The target is the addiction module toxin RelE from Nanoarchaeota.

Target sequence: MFTIEYTDKVNKFLDKVKNRDPILYKSIVRKIEQIEESPYRFKPLRYDLKHYRRVHVKEPFVLVYKIDEKNRKIIIIDIDHHDKIYKKRFE

Starting antibody Fv, with heavy (HC) and light (LC) chains each numbered sequentially: VH: QVQLQQSGPELVRPGASVKMSCKASGYDFLSFLLHWVKQRPGQALEWIGMIEPDEDDTTLNQKFRGKATLNVDKSSNTAYMQLSSLTSEDSAVYYCARRKRGRAYWGQGTTLTVSS VL: DIQMTQSPASLSASVGETVTITCRASENIVGLLTWYQQKQGKSPQLLVYNADNLGEGVPSRFSGSGSGTQFSLKINSLQPEDFGGYFCQHNYSPTYTFGGGTKLEVK

Computed backbone of the complex, before any changes:
């Protein structure tokens, strides 16, 4: 069974936006539900990083997650502005 | 409680189109993928496709490309499937369904009969 | 699309026997496989999800196993209510595909 984990960065982000931007918060929660059912539906972050996936949430934000098949985990890595996400390194 | 209520049976002639509905209640309609499944009498289940209701984005089984069209109405929490250019091969029961972990919720099915 | 090859297509057994049904995926689906039971005239009912997790309310005589491309459903000590149709389905996007089904009949 795949478990969902959150980085400390994502947990802090969610705590901030829960009350300050409830539309964004709800969009994030909805996408996490869909990711849990169908983790491979959403596009790879880059063609050479097929275990790192991205999905749009309320503009201009993007959610990045990683699928750890060995440990059967889905790790919500980052939520940030579209422009910042595509400039970050993921290894 | 989660419910998927499908539209009633349809009797149509070959060459026509039909549109059937699946009304969701008891959960956040936009949070879950919704699936459509075909079953002819005595035969296997066939996955038609799915729709991402918040983005209105669909994925179809290749077999149903050009045959099935999936839509949603977010305001009424209702999914629709249209089948076009009907033939006797389209006579079947059609289900809508959603899943989460150890639970699957299926509509009661819509029976389509294509008869000349 | 990922093809699911389910076997056997039909199976005869007696109450109290143990049976095994298999599904093979044409490519690695990790463990994203669901087993359904369907009785005649009814919607399918979930038995097992993610290959080896029992669905809610499903009797413990049912069990699933496998990963990668090879999967099995085992039914210990068959009961009269267990006869009917059985289907596997992968949920490894972008598509979901069913196996061809197994009809489990009383001997």
């Amino acid at each position: 069974m795949f478990t969902i984990e959150y980085t400390d960065k994502v947990n802090k982000f969610l705590d901030k936006v829960k009350n300050r931007d409830p539309i964004l918060y709800k969009s994030i929660v909805r996408k996490i539900e869909q990711i849990e059912e169908s983790p491979y539906r959403f596009k790879p972050l880059r063609y050479d990083l097929k275990h790192y996936r991205r999905v749009h949430v309320k503009e201009p934000f993007v959610l990045v997650y990683k699928i750890d098949e060995k440990n059967r985990k889905i790790i919500i890595i980052d939520i940030d502005h579209h422009d910042k996400i595509y400039k970050k390194r993921f290894e | 409680q989660v419910q998927l209520q499908q539209s009633g049976p349809e009797l149509v002639r070959p060459g026509a189109s039909v549109k059937m509905s699946c009304k969701a209640s008891g959960y956040d309609f936009l949070s879950f993928l919704l699936h459509w499944v075909k079953q002819r009498p005595g035969q296997a289940l066939e996955w038609i496709g799915m729709i991402e209701p918040d983005e209105d984005d669909t994925t179809l089984n290749q077999k149903f490309r050009g045959k099935a069209t999936l839509n949603v109405d977010k305001s009424s929490n209702t999914a629709y499937m249209q089948l076009s250019s009907l033939t006797s091969e389209d006579s079947a029961v059609y289900y809508c369904a959603r899943r989460k972990r150890g639970r699957a919720y299926w509509g009661q099915g819509t029976t389509l009969t294509v008869s000349s | 699309d990922i093809q699911m090859t389910q076997s056997p297509a039909s199976l005869s057994a007696s109450v109290g026997e143990t049976v095994t049904i298999t599904c093979r995926a044409s490519e690695n689906i990790v463990g994203l496989l669901t087993w359904y039971q369907q009785k005649q005239g009814k919607s399918p009912q979930l038995l097992v999800y993610n290959a080896d997790n029992l669905g809610e309310g499903v009797p413990s005589r049912f069990s699933g196993s496998g990963s990668g491309t090879q999967f099995s459903l085992k039914i210990n000590s068959l009961q009269p209510e267990d006869f009917g149709g059985y289907f596997c389905q992968h949920n490894y996007s972008p598509t979901y595909t069913f196996g061809g089904g197994t009809k489990l009949e009383v001997k």

All structures are computer models, and all effects on binding are predicted from them rather than measured.

## Mutant 1

LC Y92L replaces a CDR-L3 tyrosine that rests against target Tyr40. Carrying this substitution, the binder is predicted to bind far worse than the template, at this point the starting Fv. The mutant cannot be placed reliably on the target. Leucine is hydrophobic but lacks the flat ring and hydroxyl, which suggests that greasiness alone is insufficient beside Tyr40.

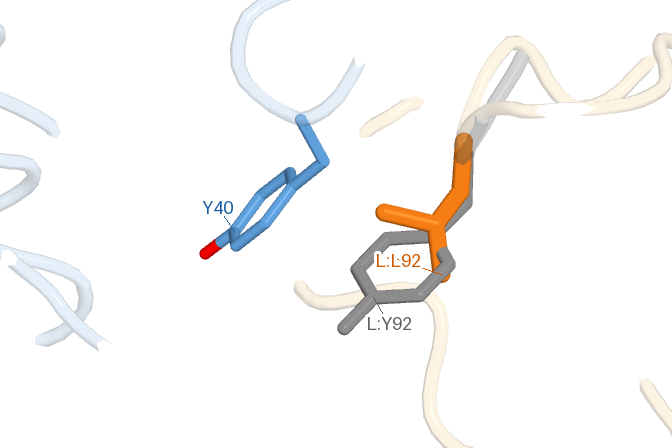
LC Y92L beside target Tyr40, with the old side chain gray, the new one orange and the target blue. The close-ups each come from a single predicted structure, whose polar contacts are dashed; some don't hold up in repeat predictions, and the text doesn't count them.

## Mutant 2

HC L33G + LC Y49H changes a CDR-H1 leucine lying against target Gln34, Glu37 and Arg41, and a framework tyrosine touching target Met1. In this variant, the modelled bond with the target is weaker than in the template. HC Gly33 makes no lasting contact, LC His49 only grazes Met1, and HC His35 loses its hydrogen bond to target Glu37. Reduced packing at either site could be responsible.

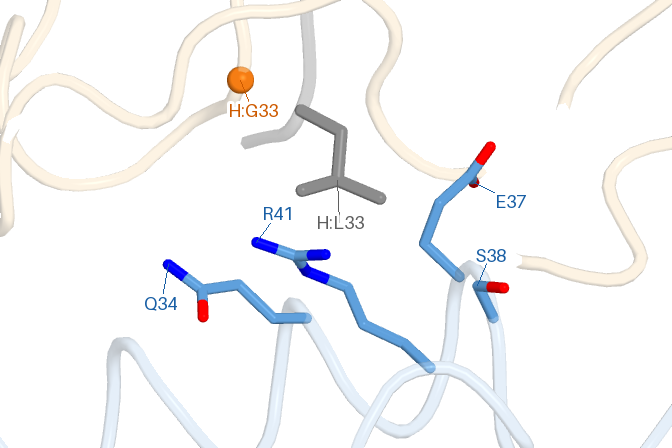
HC L33G with target Gln34, Glu37, Ser38 and Arg41.

## Mutant 3

HC D28S + L30F alters an aspartate paired with target Arg30 and a leucine that touches Arg30 and hydrogen-bonds through its backbone to target Gln34. Owing to these substitutions, the complex is predicted to weaken. Its geometry is too uncertain to assign contacts. The lost charge or the bulkier ring may be to blame.

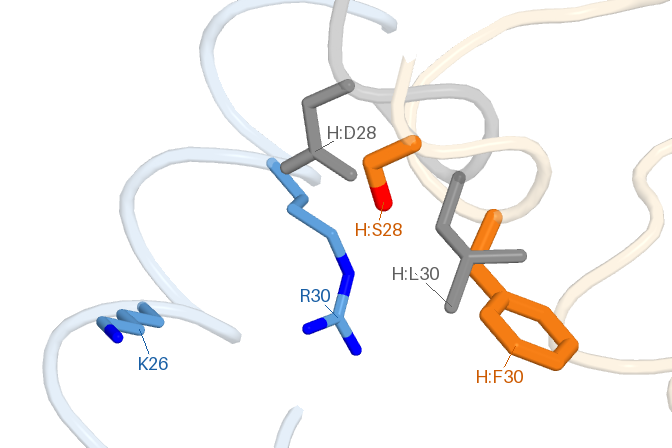
HC D28S + L30F near target Lys26 and Arg30.

## Mutant 4

HC D28V + T58D replaces the same Arg30-binding aspartate and a CDR-H2 threonine with no regular target contact. Carrying both, the binder is expected to bind worse than the template. HC Val28 disengages, and HC Asp58 merely brushes target Arg41. Both mutants that remove the acid at HC 28 fare worse, hinting that its salt bridge matters, although neither isolates it.

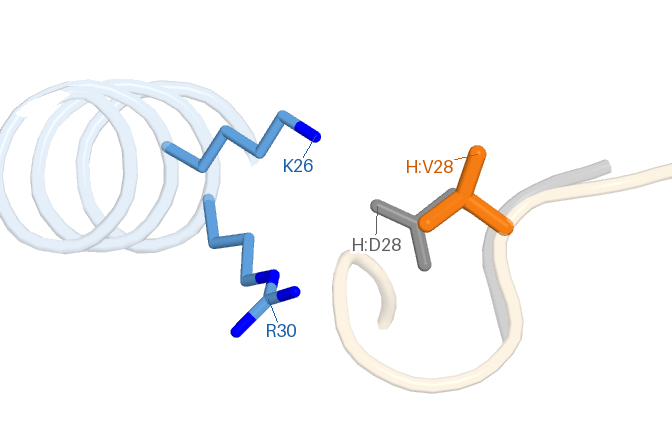
HC D28V near target Lys26 and Arg30.

## Mutant 5

LC Y49F + Y92W exchanges the tyrosines that touch target Met1 and Tyr40, respectively. In this variant, the predicted bond is weaker than in the template. No dependable binding arrangement emerges. Both positions stay aromatic, so the missing hydroxyls or the larger indole are possible causes.

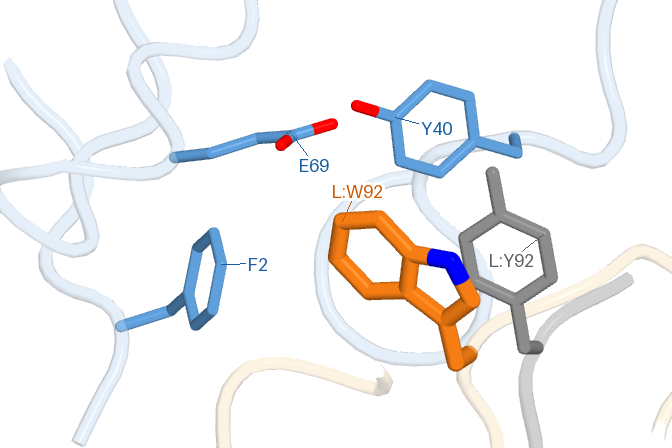
LC Y92W with target Phe2, Tyr40 and Glu69.

## Mutant 6

HC S31A + D57E changes a serine against target Arg30 and Glu33, and an aspartate that holds target Arg41 by a salt bridge and a backbone hydrogen bond. With these substitutions, the complex is predicted to stay about as stable as before, and the template is kept. HC Ala31 still touches Arg30, and HC Glu57 retains the salt bridge. Charge may matter more than length at HC 57.

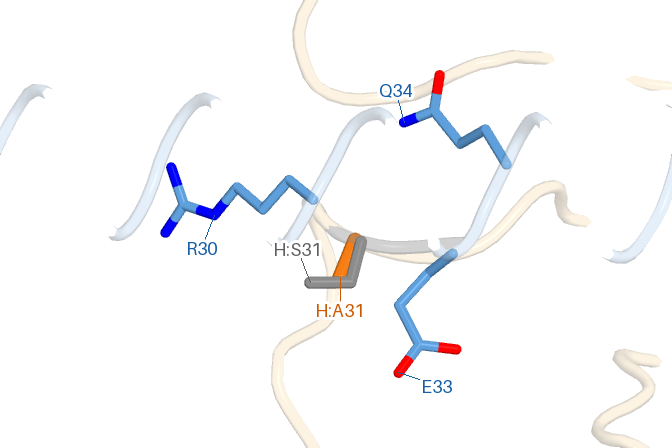
HC S31A with target Arg30, Glu33 and Gln34.

## Mutant 7

LC Y92F + S93G alters the tyrosine on target Tyr40 and a serine that hydrogen-bonds to target Ser38 and touches Tyr40 and Arg41. Carrying the pair, the binder is predicted to bind worse than the template. LC Phe92 stays on Tyr40, while LC Gly93 loses hold of the target. The missing serine contacts and a looser loop are plausible causes, though the tyrosine hydroxyl may also count.

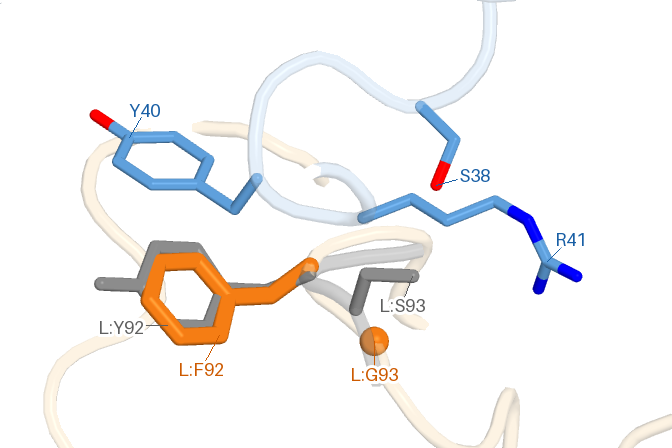
LC Y92F + S93G with target Ser38, Tyr40 and Arg41.

## Mutant 8

HC D54N + LC Y96K replaces an aspartate bonded to target Lys31 and Gln34, and a tyrosine hydrogen-bonded to target Glu37. In this variant, the computed bond is weaker than in the template. HC Asn54 only skims target Arg30, and LC Lys96 bonds to target Ser38 instead of pairing with Glu37. Both changes make the binder more positive, which may be unfavorable near the target's basic residues.

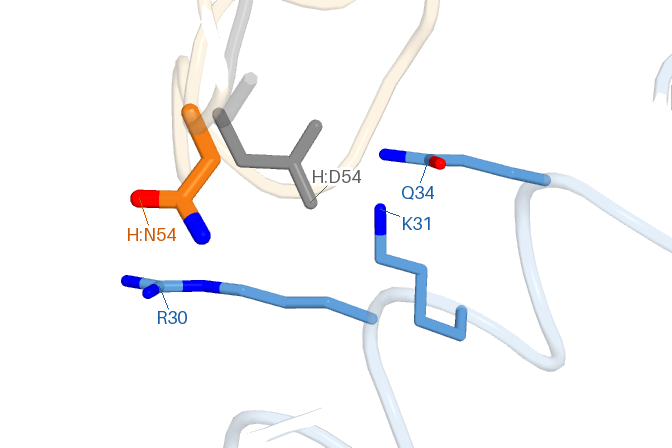
HC D54N with target Arg30, Lys31 and Gln34.

## Mutant 9

HC L33R replaces the leucine against target Gln34, Glu37 and Arg41. Owing to this substitution, the complex is predicted to weaken greatly. The model finds no trustworthy placement. Arginine could in principle pair with Glu37, but it probably crowds this central site and repels Arg41.

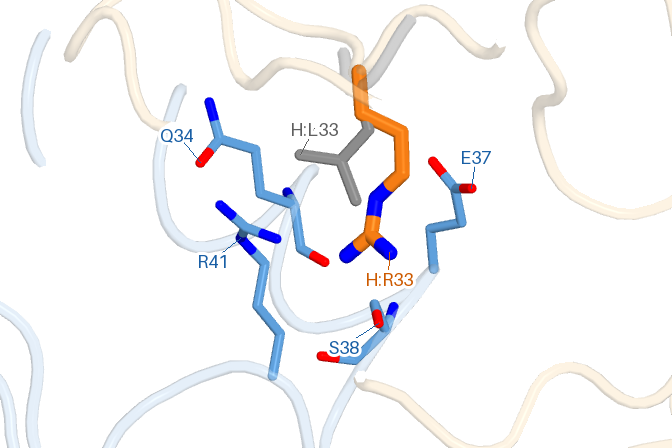
HC L33R laid onto the template's pose, with target Gln34, Glu37, Ser38 and Arg41.

## Mutant 10

HC T58I + LC Y96K changes the threonine without regular target contact and the tyrosine bonded to target Glu37. Carrying these, the binder is expected to bind far worse than the template. Its position on the target is unresolved. Both Lys96 mutants fare worse, suggesting that a flexible cation fits poorly here, although HC Ile58 may contribute.

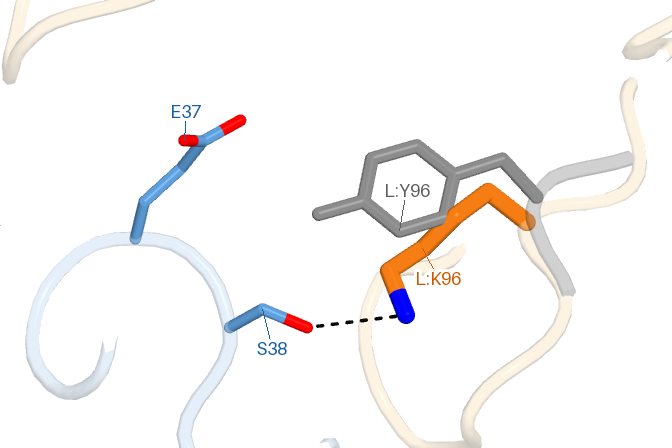
LC Y96K near target Glu37 and Ser38.

## Mutant 11

HC D54S + LC N53Y replaces the aspartate bonded to target Lys31 and Gln34, and a CDR-L2 asparagine touching target Met1. In this variant, the predicted bond is about as strong as in the template, which is retained. HC Ser54 scarcely reaches Gln34, while LC Tyr53 lies against Met1 and hydrogen-bonds to its backbone. The gain may offset the loss, or neither may matter much.

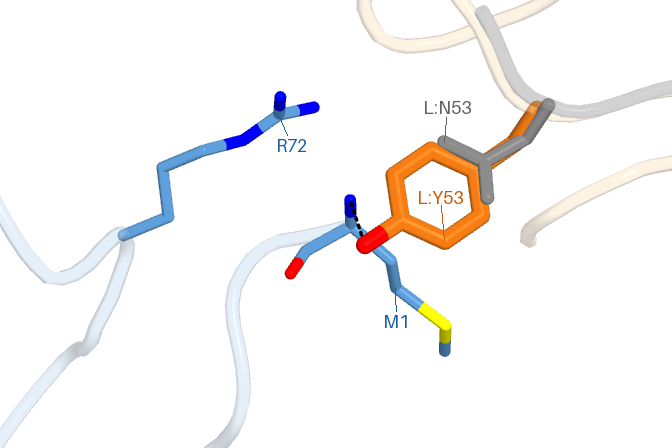
LC N53Y with target Met1 and Arg72.

## Mutant 12

LC S93W replaces the serine that bonds to target Ser38 and touches Tyr40 and Arg41. Owing to this substitution, the modelled complex weakens. Tryptophan still touches Tyr40 and Arg41 but loses the Ser38 bond, and HC Leu33 and His35 release target Glu37. Its bulk probably disturbs the fit; taken with the glycine mutant, this points to a small polar residue here.

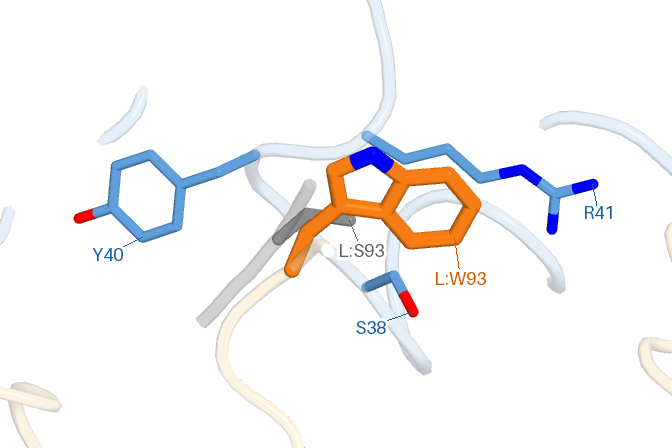
LC S93W with target Ser38, Tyr40 and Arg41.

## Mutant 13

HC L33P again replaces the leucine against target Gln34, Glu37 and Arg41. Carrying it, the binder is predicted to bind far worse than the template. No reliable complex is obtained. Proline has less reach than leucine and no backbone NH, so it may both shrink the contact and distort the chain.

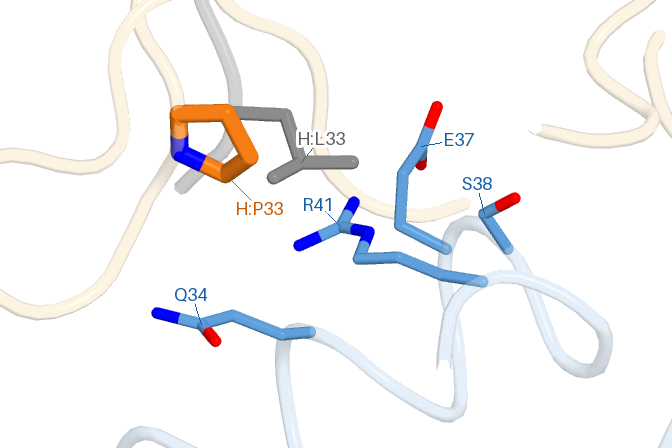
HC L33P with target Gln34, Glu37, Ser38 and Arg41.

## Mutant 14

HC A104S + LC Y96H changes a CDR-H3 alanine without lasting target contact and the tyrosine bonded to target Glu37. In this variant, the predicted bond is stronger than in the template, and the mutant becomes the new template. LC His96 nestles against target Ser38 and hydrogen-bonds to it, while LC Tyr92 gains hydrogen bonds to target Lys50 and Glu69. Lysine also reached Ser38, so the compact ring may matter more than that bond. HC Ser104 stays off the target, but an indirect contribution cannot be excluded.

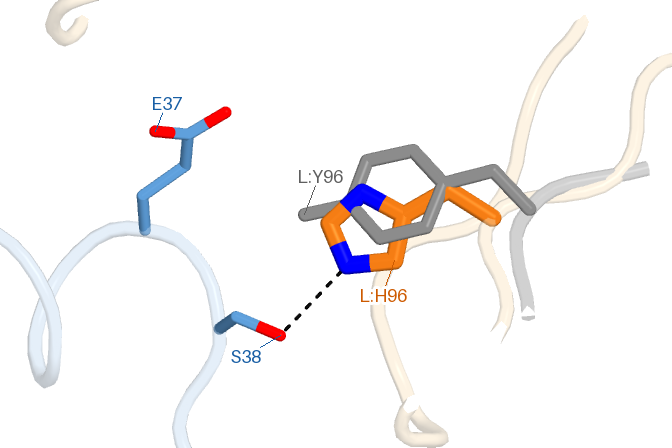
LC Y96H near target Glu37 and Ser38.

## Mutant 15

HC R103K exchanges a CDR-H3 arginine that has no persistent target contact. With this substitution, the complex is expected to hold much as before, and the template is unchanged. Lysine likewise stays clear of the target and preserves the charge, which probably explains the tolerance.

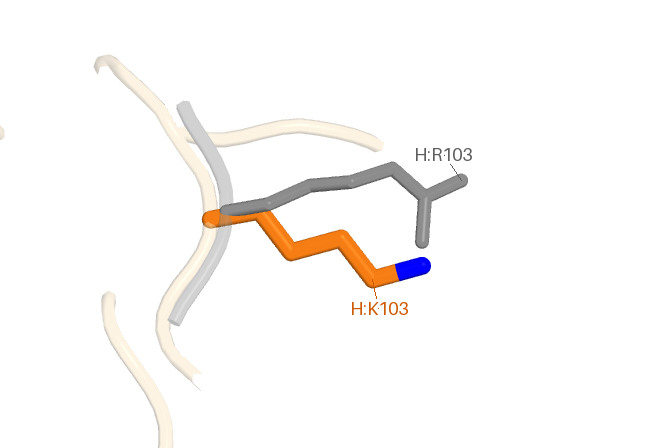
HC R103K, with no target residue close enough to draw.

## Mutant 16

HC L33I + LC P94E alters the leucine against target Gln34, Glu37 and Arg41, and a proline touching target Tyr40 and Arg41. Carrying both, the binder is predicted to bind like the template, so neither is adopted. HC Ile33 keeps Gln34 and Glu37, LC Glu94 makes only glancing contact, and HC Arg99 gains a salt bridge to Glu37. Unlike glycine, arginine or proline, isoleucine apparently preserves the aliphatic bulk that HC 33 needs.

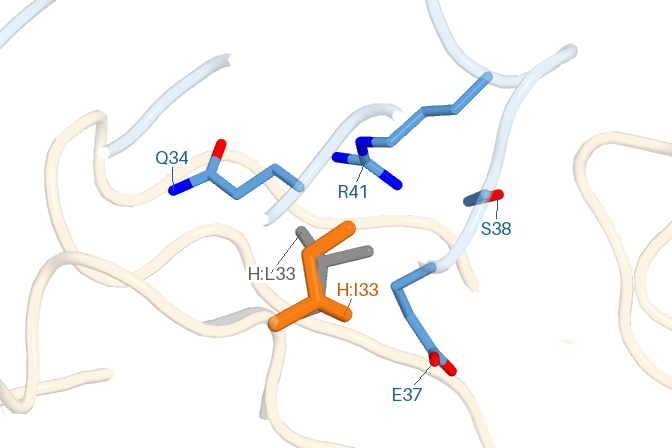
HC L33I with target Gln34, Glu37, Ser38 and Arg41.

## Mutant 17

HC S31D replaces a serine that, in the current template, touches target Arg30. Owing to this substitution, the complex is predicted to strengthen, and the mutant becomes the template. HC Asp31 forms salt bridges with target Lys26 and Arg30, and the HC Leu30 backbone gains a hydrogen bond to Arg30. The earlier alanine mutant changed little, so charge complementarity with this basic helix face is the likely source of the gain.

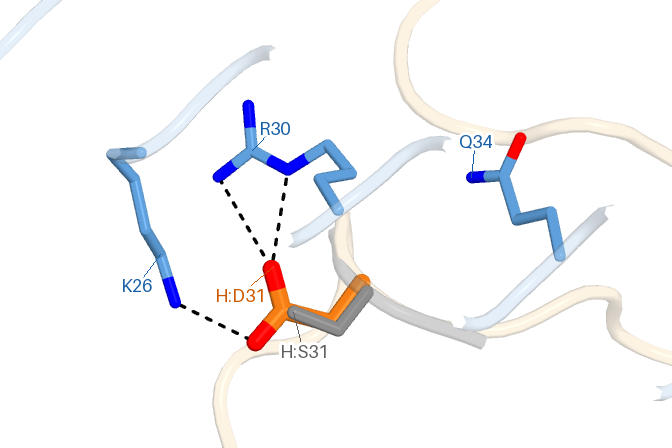
HC S31D with target Lys26, Arg30 and Gln34.

## Mutant 18

HC E52D + LC N50G shortens a glutamate that pairs with target Lys31 and Arg41 and touches Phe42, and removes an asparagine side chain grazing target Phe2 and Arg72. In this variant, the computed bond is stronger than in the template, and both substitutions are kept. HC Asp52 retains Lys31 and hydrogen-bonds to Gln34, giving up Arg41 and Phe42. HC Asp54 switches from Lys31 to target Arg30, and HC Glu55 takes up Lys31. LC Gly50 only brushes target Met1, against which HC Arg101 now rests. The shorter acid may seat CDR-H2 better, or glycine may free room; their effects are not separated.

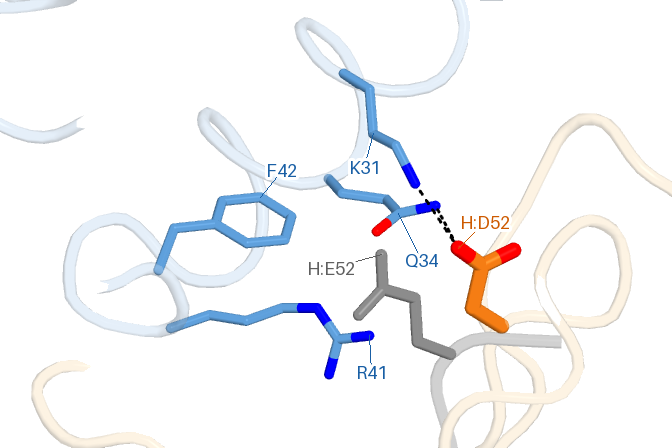
HC E52D with target Lys31, Gln34, Arg41 and Phe42.

## Final design and target preferences

Mutant 18 is the best design overall and is predicted to bind far better than the starting Fv, with a confidently modelled interface. It carries HC S31D + E52D + A104S and LC N50G + Y96H.

Final sequence: VH: QVQLQQSGPELVRPGASVKMSCKASGYDFLDFLLHWVKQRPGQALEWIGMIDPDEDDTTLNQKFRGKATLNVDKSSNTAYMQLSSLTSEDSAVYYCARRKRGRSYWGQGTTLTVSS VL: DIQMTQSPASLSASVGETVTITCRASENIVGLLTWYQQKQGKSPQLLVYGADNLGEGVPSRFSGSGSGTQFSLKINSLQPEDFGGYFCQHNYSPTHTFGGGTKLEVK

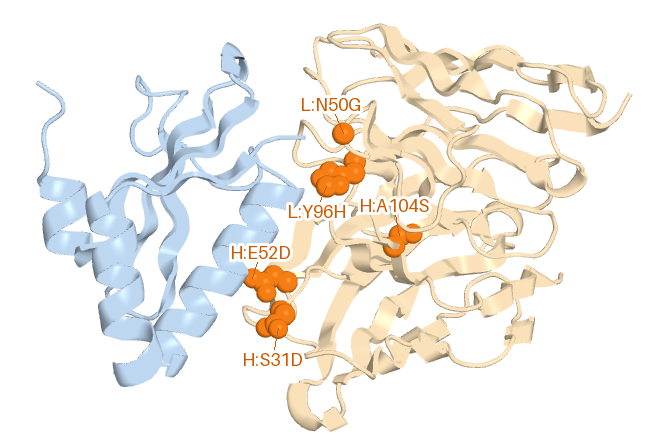
The final complex, with the target pale blue, the binder pale orange and side chains that differ from the start as orange spheres.

The predictions favor acids facing the target's basic residues: HC Asp28, Asp31 and Asp54 at Arg30, HC Asp52 and Glu55 at Lys31, and an acid at HC 57 for Arg41. Only Asp31 is shown to help on its own. The charge reverses at target Glu33 and Glu36, which pair with HC Lys100 and Arg101.

At the center, they favor leucine or isoleucine at HC 33 against target Gln34 and Glu37, with HC His35 bonding to Glu37. The target's Ser38 to Arg41 loop is best met by LC Tyr92, a small polar residue at LC 93 and histidine at LC 96. LC Val30, Leu32 and Tyr49 cover target Met1 and Phe2.

The predictions most clearly disfavor arginine or proline at HC 33, leucine at LC 92 and tryptophan at LC 93. Glycine at HC 33 or LC 93, lysine at LC 96, loss of LC Tyr49 and loss of the acid at HC 28 also look unfavorable, though each was tested only alongside another substitution.